Substitutions in a minibinder against a Verrucomicrobiota histidine kinase

The target was a histidine kinase from Verrucomicrobiota, or possibly one domain of it.

Target sequence: MDLTRILDKRILLADDEPGVREAISMLLTVDGHTVTGAANGREALHLFQAEHFDVVITDFAMPEMKGNELAAAIRRLAPTQPIIMITAYPNSLIGADNPVDQVLTKPFRLDDLRQAIAGVLDPYRAQ

Its site combined a largely nonpolar helical surface (Gly19, Val20, Ala23, Ile24, Met26, Leu27 and Val30) with a loop running from Lys106 through Pro107 and Phe108 to Arg109. Helical Leu110 and Arg114, and Arg5 in another loop, completed it.

Starting binder: MERTLEERYRRVRRLFRRILRAAIILMEIDPDDVDEDEAVDEALRLYMENNFGYDPDDPEGLAAFLENHADNIDESAASRIFENILERRQRARQ

Here is the predicted structure of the unmutated complex.
């Protein structure tokens, strides 16, 4: 058992691709997490305001509201909310306009997802 | 009250197939390159052998596995097995 394994968290998952959203949700439930899915940033923000989440995971490339815009909106509402950005294009995040705690590059494995979650929930996390 | 061994086997295979499909998507593997039944067969053999030492070629081993472990599959271990199978097969296609 990996000592960094985090269990039983409430997770908001924003990704506009249904197959990817389902696959990530499946991996998250391996560790007992409760996953609430959103197909776009506007839906994700609505859900965020209606419920408590331990971690927000968002894809970058979403219609209407991109993942960095969602993260910025969440930061204004909850400055310490742990946020993970998933992207195939990490270079698109160069600069200080992406207020997320961790970036997870596609493609990834279950253990990569676990490390990202442990990282954003670690009280000593590096910035 | 008790599930039959056949029902337990089918449930385990459905779980393994779900984990396989998630791995295929997240590792960005073409699903047409994967024989799902063959991959599930291989993963189940490895899971039984690696985690519990059951002989995958012994029908009594499969029955014992299903009786003792079918309701408590370590999905993390199964996911790692599939990720390794898929990575190996991707390398072999080069």
């Amino acid at each position: 058992m990996d000592l960094t394994r985090i269990l039983d968290k409430r997770i908001l998952l924003a990704d506009d691709e249904p197959g990817v959203r389902e696959a990530i949700s499946m991996l998250l439930t391996v560790d007992g997490h409760t996953v609430t899915g959103a197909a776009n940033g506007r839906e994700a923000l609505h859900l965020f305001q209606a419920e408590h989440f331990d971690v927000v995971i968002t894809d970058f490339a979403m219609p209407e509201m991109k993942g960095n815009e969602l993260a910025a909106a969440i930061r204004r509402l909850a400055p310490t909310q742990p946020i993970i950005m998933i992207t195939a294009y990490p270079n698109s995040l160069i600069g200080a306009d992406n207020p997320v705690d961790q970036v997870l590059t596609k493609p990834f494995r279950l253990d990569d997802l676990r490390q990202a979650i442990a990282g954003v929930l670690d009280p000593y996390r590096a910035q | 009250m008790e599930r039959t061994l056949e029902e337990r086997y089918r449930r385990v295979r459905r779980l393994f197939r779900r984990i396989l499909r998630a791995a295929i998507i997240l590792m960005e593997i073409d699903p047409d390159d994967v024989d799902e039944d063959e991959a599930v067969d291989e993963a189940l053999r490895l899971y039984m052998e690696n985690n519990f030492g059951y002989d995958p070629d012994d029908p009594e081993g499969l029955a014992a596995f299903l009786e003792n472990h079918a309701d408590n599959i370590d999905e993390s271990a199964a996911s790692r097995i599939f990720e390794n199978i898929l990575e190996r097969r991707q390398r072999a296609r080069q």

This 94-residue minibinder met the site mainly through helices 1 and 4. Each candidate carried substitutions in the best binder so far, the incumbent, and was compared with it. All structures, and all judgments of whether binding rose, fell or held, came from computation rather than experiment.

1. I85V shortened a helix 4 residue that had no steady contact with the target. With it, the binder was predicted to bind less avidly. Val85 made no steady contact either, but binder Ala22 lost target Met26, while binder Ser79 and Glu83 gained contacts with target Arg114 and Leu110. The missing methyl group may have mattered to the binder's own packing.

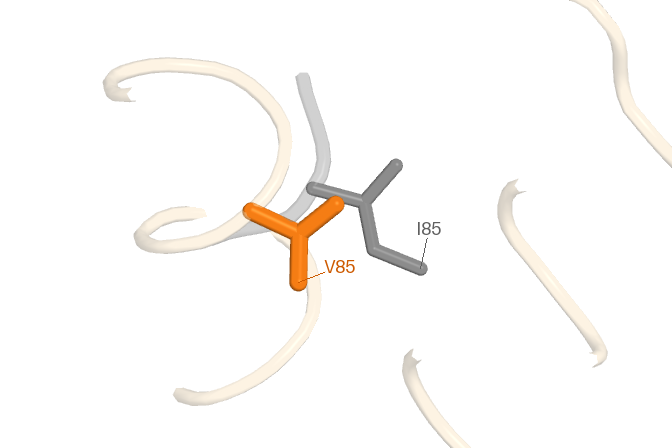
Close-up of I85V, with no target residue near enough to draw; in all close-ups the old side chain is gray, the new one orange and target residues blue. Only one of the repeated predictions is pictured each time, with dashes for its possible hydrogen bonds; only those that persist from model to model count as bonds in the text.

2. E87H replaced a helix 4 glutamate that formed a salt bridge with target Arg109. It came out as probably looser than the incumbent. His87 only grazed the arginine, and binder Glu83 lost its own bridge to it, although binder Ser79 gained packing on target Leu110. A mostly neutral histidine was presumably a poor substitute for a carboxylate.

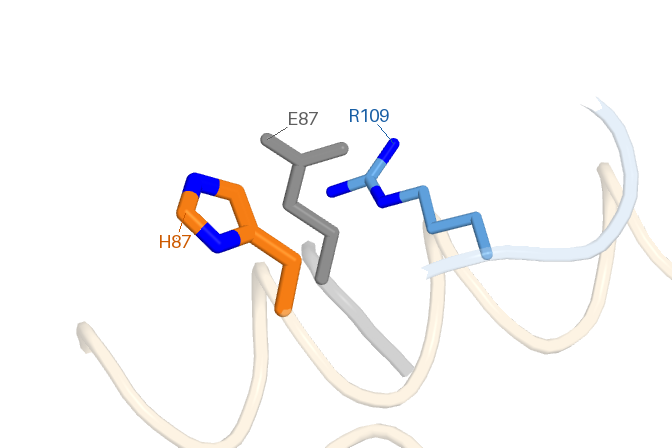
E87H with target Arg109.

3. L15A+I25V+E28K altered helix 1 and the following loop. Binder Leu15 had brushed target Met26, Ile25 had packed on target Gly19, Val20 and Ala23, and Glu28 on target Pro107. The variant was a far weaker binder in the prediction, with no reliable placement on the target. Lost nonpolar bulk or the charge reversal could have been responsible, but the effects could not be separated.

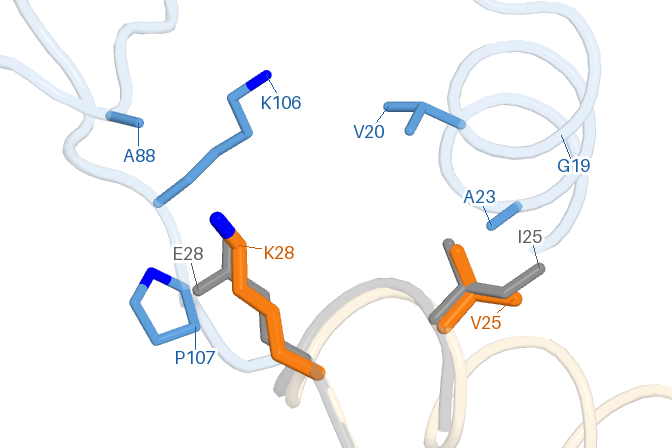
I25V and E28K with target Gly19, Val20, Ala23, Lys106 and Pro107.

4. L26M+E75A+N84D touched both helices. Binder Leu26 had packed on target Ala23, Ile24, Leu27 and Phe108, sharing a backbone hydrogen bond with the last. Binder Glu75 had rested on target Val30, and Asn84 had hydrogen-bonded to target Arg109. The binder was expected to bind much as before, so the incumbent stayed. The new methionine packed on target Leu27, Phe108 and Leu110 without the backbone bond, Ala75 kept Val30, and Asp84 formed a salt bridge with Arg109. Binder Ala22 lost target Met26, while Ile19, Ser76 and Ser79 gained packing. Gains and losses may have cancelled.

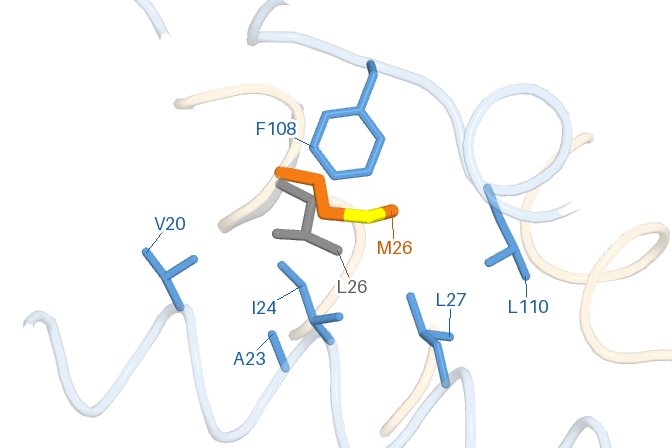
L26M with target Ala23, Ile24, Leu27, Phe108 and Leu110.

5. S76F put an aromatic ring on helix 4, where serine had hydrogen-bonded to target Arg114. The computed verdict was probably looser than the incumbent. Phe76 packed on target Val30, Asp31 and Arg114, but the hydrogen bond was gone, as was binder Ala22's contact with target Met26. The ring may have been too bulky to let the binder sit as before.

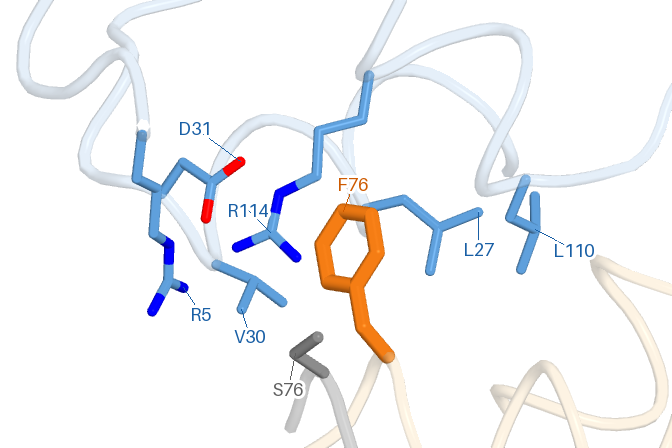
S76F with target Val30, Asp31 and Arg114.

6. E87W exchanged the glutamate that bridged to target Arg109 for tryptophan. This variant was predicted to be a much weaker binder than the incumbent, and no dependable complex emerged. Tryptophan can stack against arginine, but this result and the histidine one suggested that position 87 needed the charge.

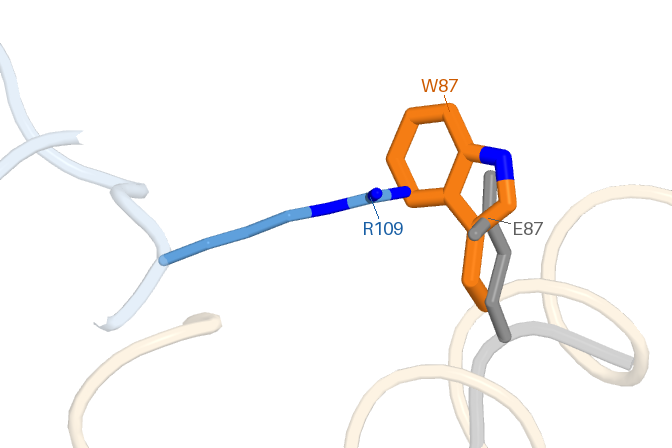
E87W with target Arg109.

7. L26A+E83S+E87T shortened three interface residues. Binder Leu26 had sat among target Ala23, Ile24, Leu27 and Phe108. Binder Glu83 and Glu87 had both bridged to target Arg109, and Glu83 had also hydrogen-bonded to the backbone of target Leu110. The binder was predicted to bind far less avidly and could not be placed with confidence. Removing a hydrophobic anchor and two salt bridges was a plausible cause, though the share of each was unknown.

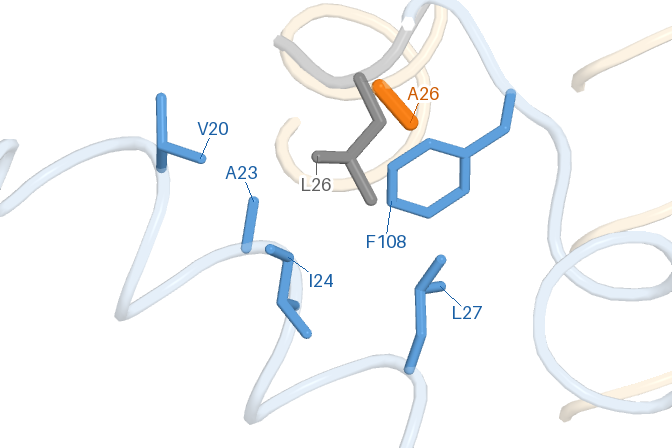
L26A, laid onto the earlier design's pose, with target Ala23, Ile24, Leu27 and Phe108.

8. A22E+E28P+S76I changed binder residues that had touched, respectively, target Ala23 and Met26, Pro107, and Arg114. The modelling marked it as probably much looser than the incumbent, with no convincing pose. A carboxylate against nonpolar surface, a stiffened loop or a branched side chain replacing the serine could each have contributed.

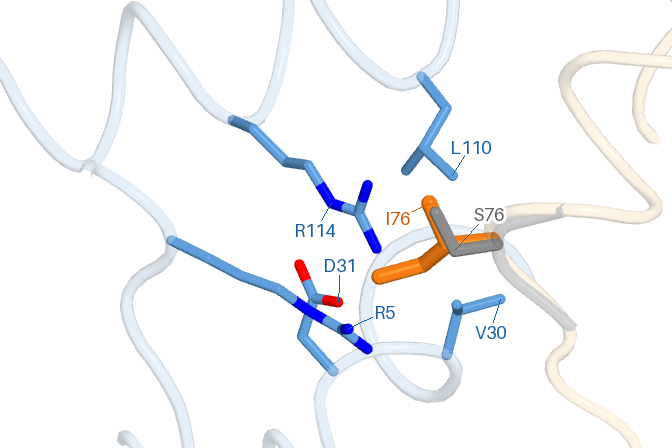
S76I, laid onto the earlier design's pose, with target Arg5, Val30, Asp31 and Arg114.

9. S79A removed a hydroxyl from a helix 4 residue in marginal contact with target Leu27 and Leu110. The variant was a stronger binder by prediction and became the incumbent. Ala79 only brushed Leu110, so new contacts did not explain the gain. Alanine favors helices more than serine does, and may also have suited the nonpolar surroundings better.

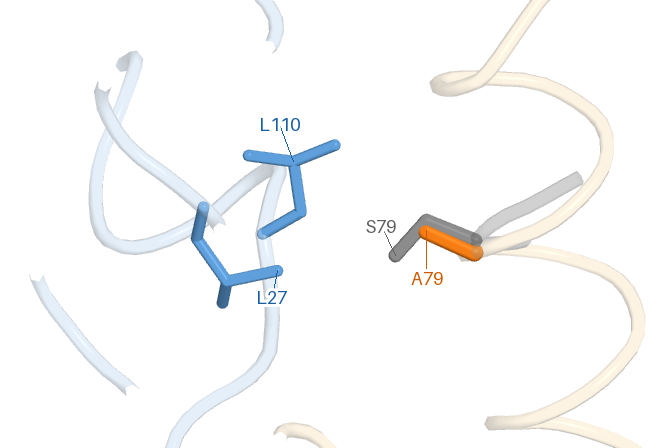
S79A with target Leu27 and Leu110.

10. E83Y, made with Ala79 in place, replaced the helix 4 glutamate that packed on target Arg109, bridged to it and hydrogen-bonded to the backbone of target Leu110. The binder was expected to bind far less avidly, and its position on the target became uncertain. A large neutral ring probably could not serve both the arginine and the backbone as the carboxylate had.

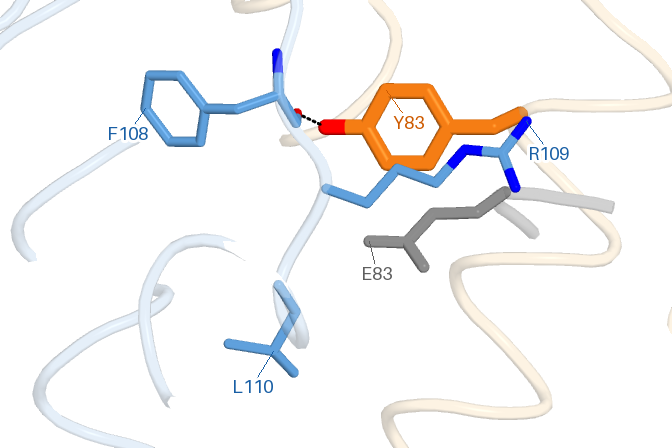
E83Y with target Phe108, Arg109 and Leu110.

11. R18Q+I19M+S76K replaced two helix 1 residues that packed on target Met26, along with the serine bonded to target Arg114. The prediction was for much looser binding than the incumbent's, without a trustworthy pose. Lysine would have brought positive charge near target Arg5 and Arg114, but the helix 1 changes could also have been responsible.

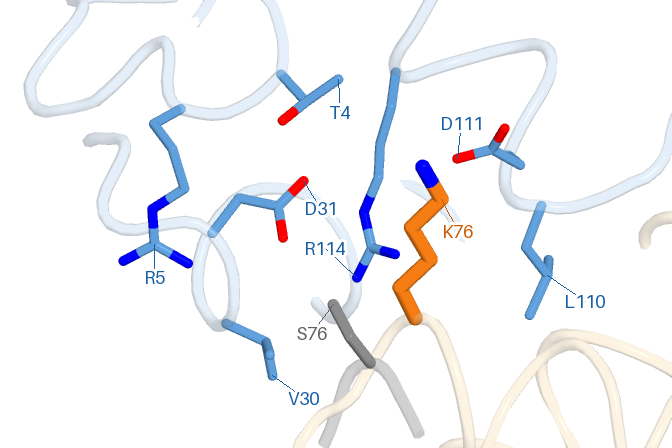
S76K with target Arg5, Val30, Asp31, Asp111 and Arg114.

12. N84H replaced the helix 4 asparagine that hydrogen-bonded to target Arg109. In computed binding, the variant was about level with the incumbent and was not kept. His84 had no steady target contact, and binder Glu83 lost its salt bridge. The hydrogen bond from position 84 thus looked dispensable, and the lost Glu83 bridge was unlikely to explain candidate 2 alone.

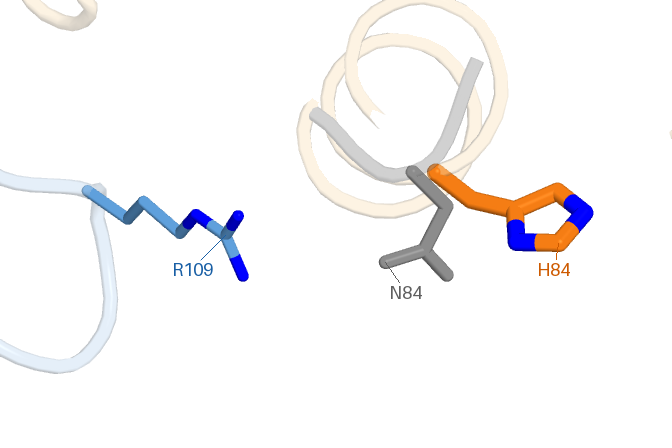
N84H with target Arg109.

13. E75D shortened the helix 4 glutamate lying against target Val30 while preserving its charge. With it, the binder was predicted to bind far less avidly. Asp75 still packed on Val30, and binder Ala22 lost target Met26, but candidate 4 had tolerated that same loss. The contacts therefore left the size of the drop unexplained. Aspartate may have held its charge too near the nonpolar surface, or weakened the helix.

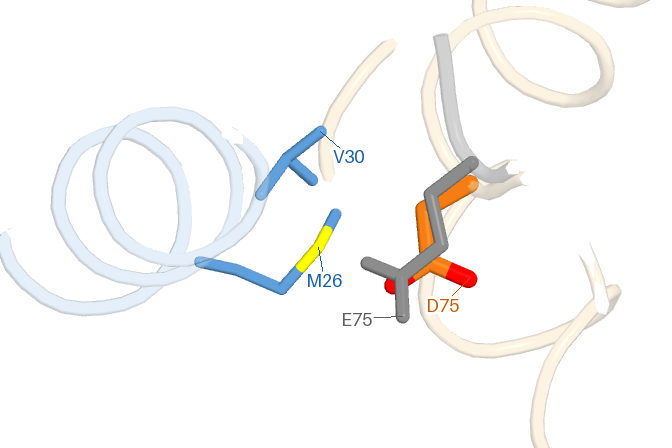
E75D with target Met26 and Val30.

14. I19L swapped a helix 1 isoleucine that packed on target Met26 for its isomer. It came out as probably tighter than the incumbent and was carried forward with S79A. Leu19 packed on the same methionine. Lacking isoleucine's branch next to the backbone, leucine may have fitted the helix or the target surface more comfortably.

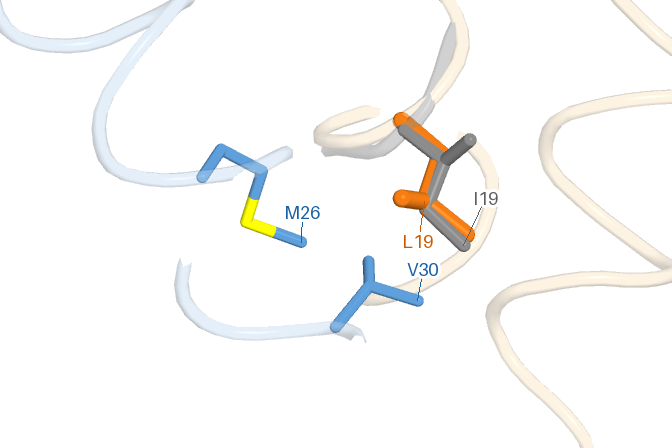
I19L with target Met26 and Val30.

15. S76H replaced the serine hydrogen-bonded to target Arg114 with a larger polar residue. The variant was a far weaker binder in the model. Yet His76 packed on target Leu110 and Arg114 and hydrogen-bonded to Asp111 and Arg114, while binder Ala22 lost target Met26. As with phenylalanine, extra local contacts brought no benefit, which suggested that size mattered more than hydrogen bonding here.

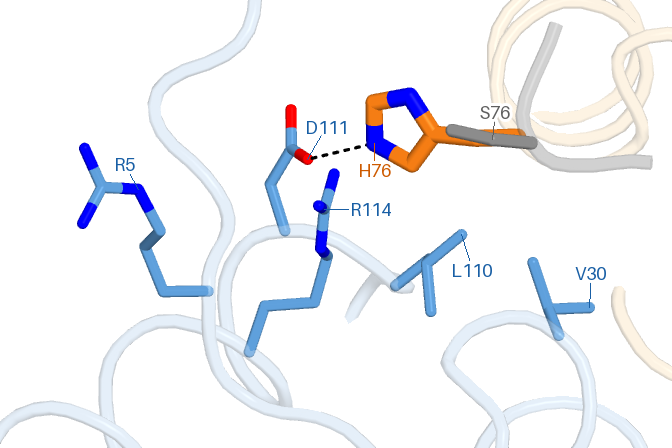
S76H with target Leu110, Asp111 and Arg114.

16. E75P+R80E+F82L changed three helix 4 residues. Binder Glu75 had packed on target Val30, Arg80 had bridged to target Asp111 while lying near the like-charged Arg114, and Phe82 had no steady target contact. The binder was predicted to bind more avidly, and all three substitutions were kept. Pro75 still packed on Val30, Glu80 just reached target Arg109, and Leu82 stayed clear of the target. Relief of charge repulsion or a nonpolar proline near the start of the helix may have helped, but no substitution was tested alone.

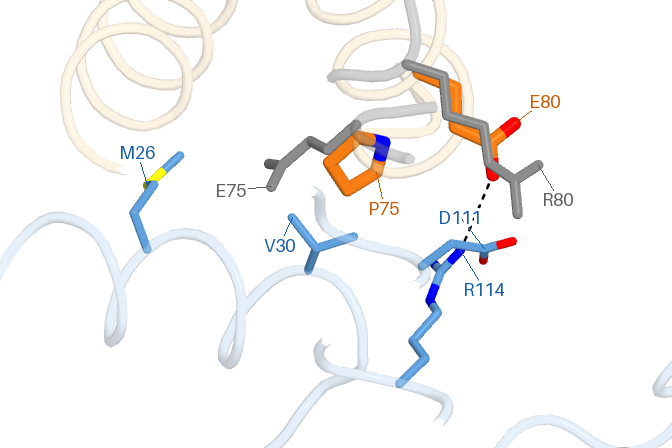
R80E and E75P with target Met26, Val30, Asp111 and Arg114.

17. E80Q neutralized the new helix 4 glutamate, which had only skimmed target Arg109. By computation it was probably indistinguishable from the incumbent, which was retained. Gln80 hydrogen-bonded to target Asp111. Negative charge thus seemed unnecessary here, and any benefit from R80E may have lain in removing the arginine.

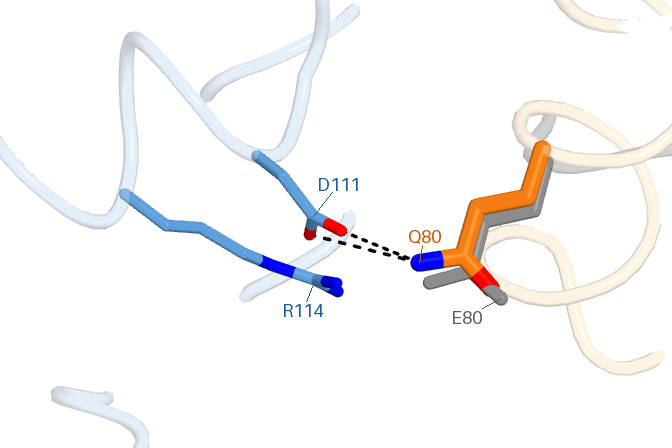
E80Q with target Asp111 and Arg114.

The best design overall was candidate 16, carrying I19L+E75P+S79A+R80E+F82L. It had a confidently modelled interface and was predicted to bind far better than the starting binder.

Final binder: MERTLEERYRRVRRLFRRLLRAAIILMEIDPDDVDEDEAVDEALRLYMENNFGYDPDDPEGLAAFLENHADNIDPSAAAEILENILERRQRARQ

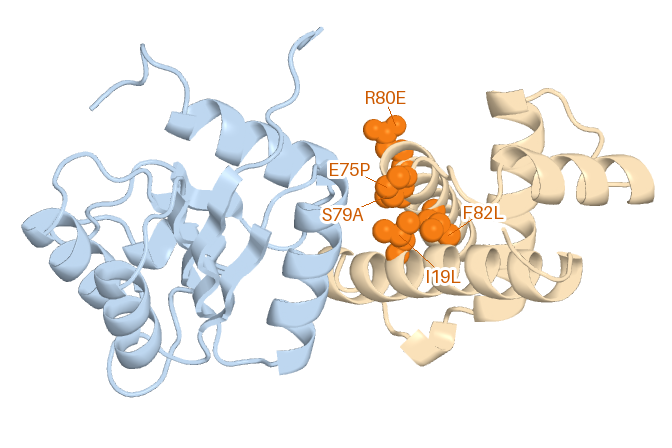
The final complex, with the target pale blue, the binder pale orange and side chains that differ from the start as orange spheres.

Against the target's nonpolar surface, the predictions favored close packing from binder helix 1. Leu26 lay on target Ala23, Ile24, Leu27 and Phe108 and kept its backbone bond to Phe108, with binder Ile25 on target Val20 and Ala23. Binder Arg18, Leu19 and Ala22 covered target Met26, with leucine preferred to isoleucine at 19. Binder Met27 and Glu28 packed on target Arg109 and Pro107. Of these binder positions, only 19 was tested alone.

On binder helix 4, the predictions favored glutamates at 83 and 87 facing target Arg109, a small serine at 76 bonding to target Arg5 and Arg114, and alanine at 79. Position 84 was tolerant, and 80 accepted glutamate or glutamine. Position 75 accepted alanine or proline against target Val30, though both were tried only in combinations. The predictions argued against aromatic replacements for either glutamate, bulk at 76, aspartate at 75 and trimming Ile85 to valine.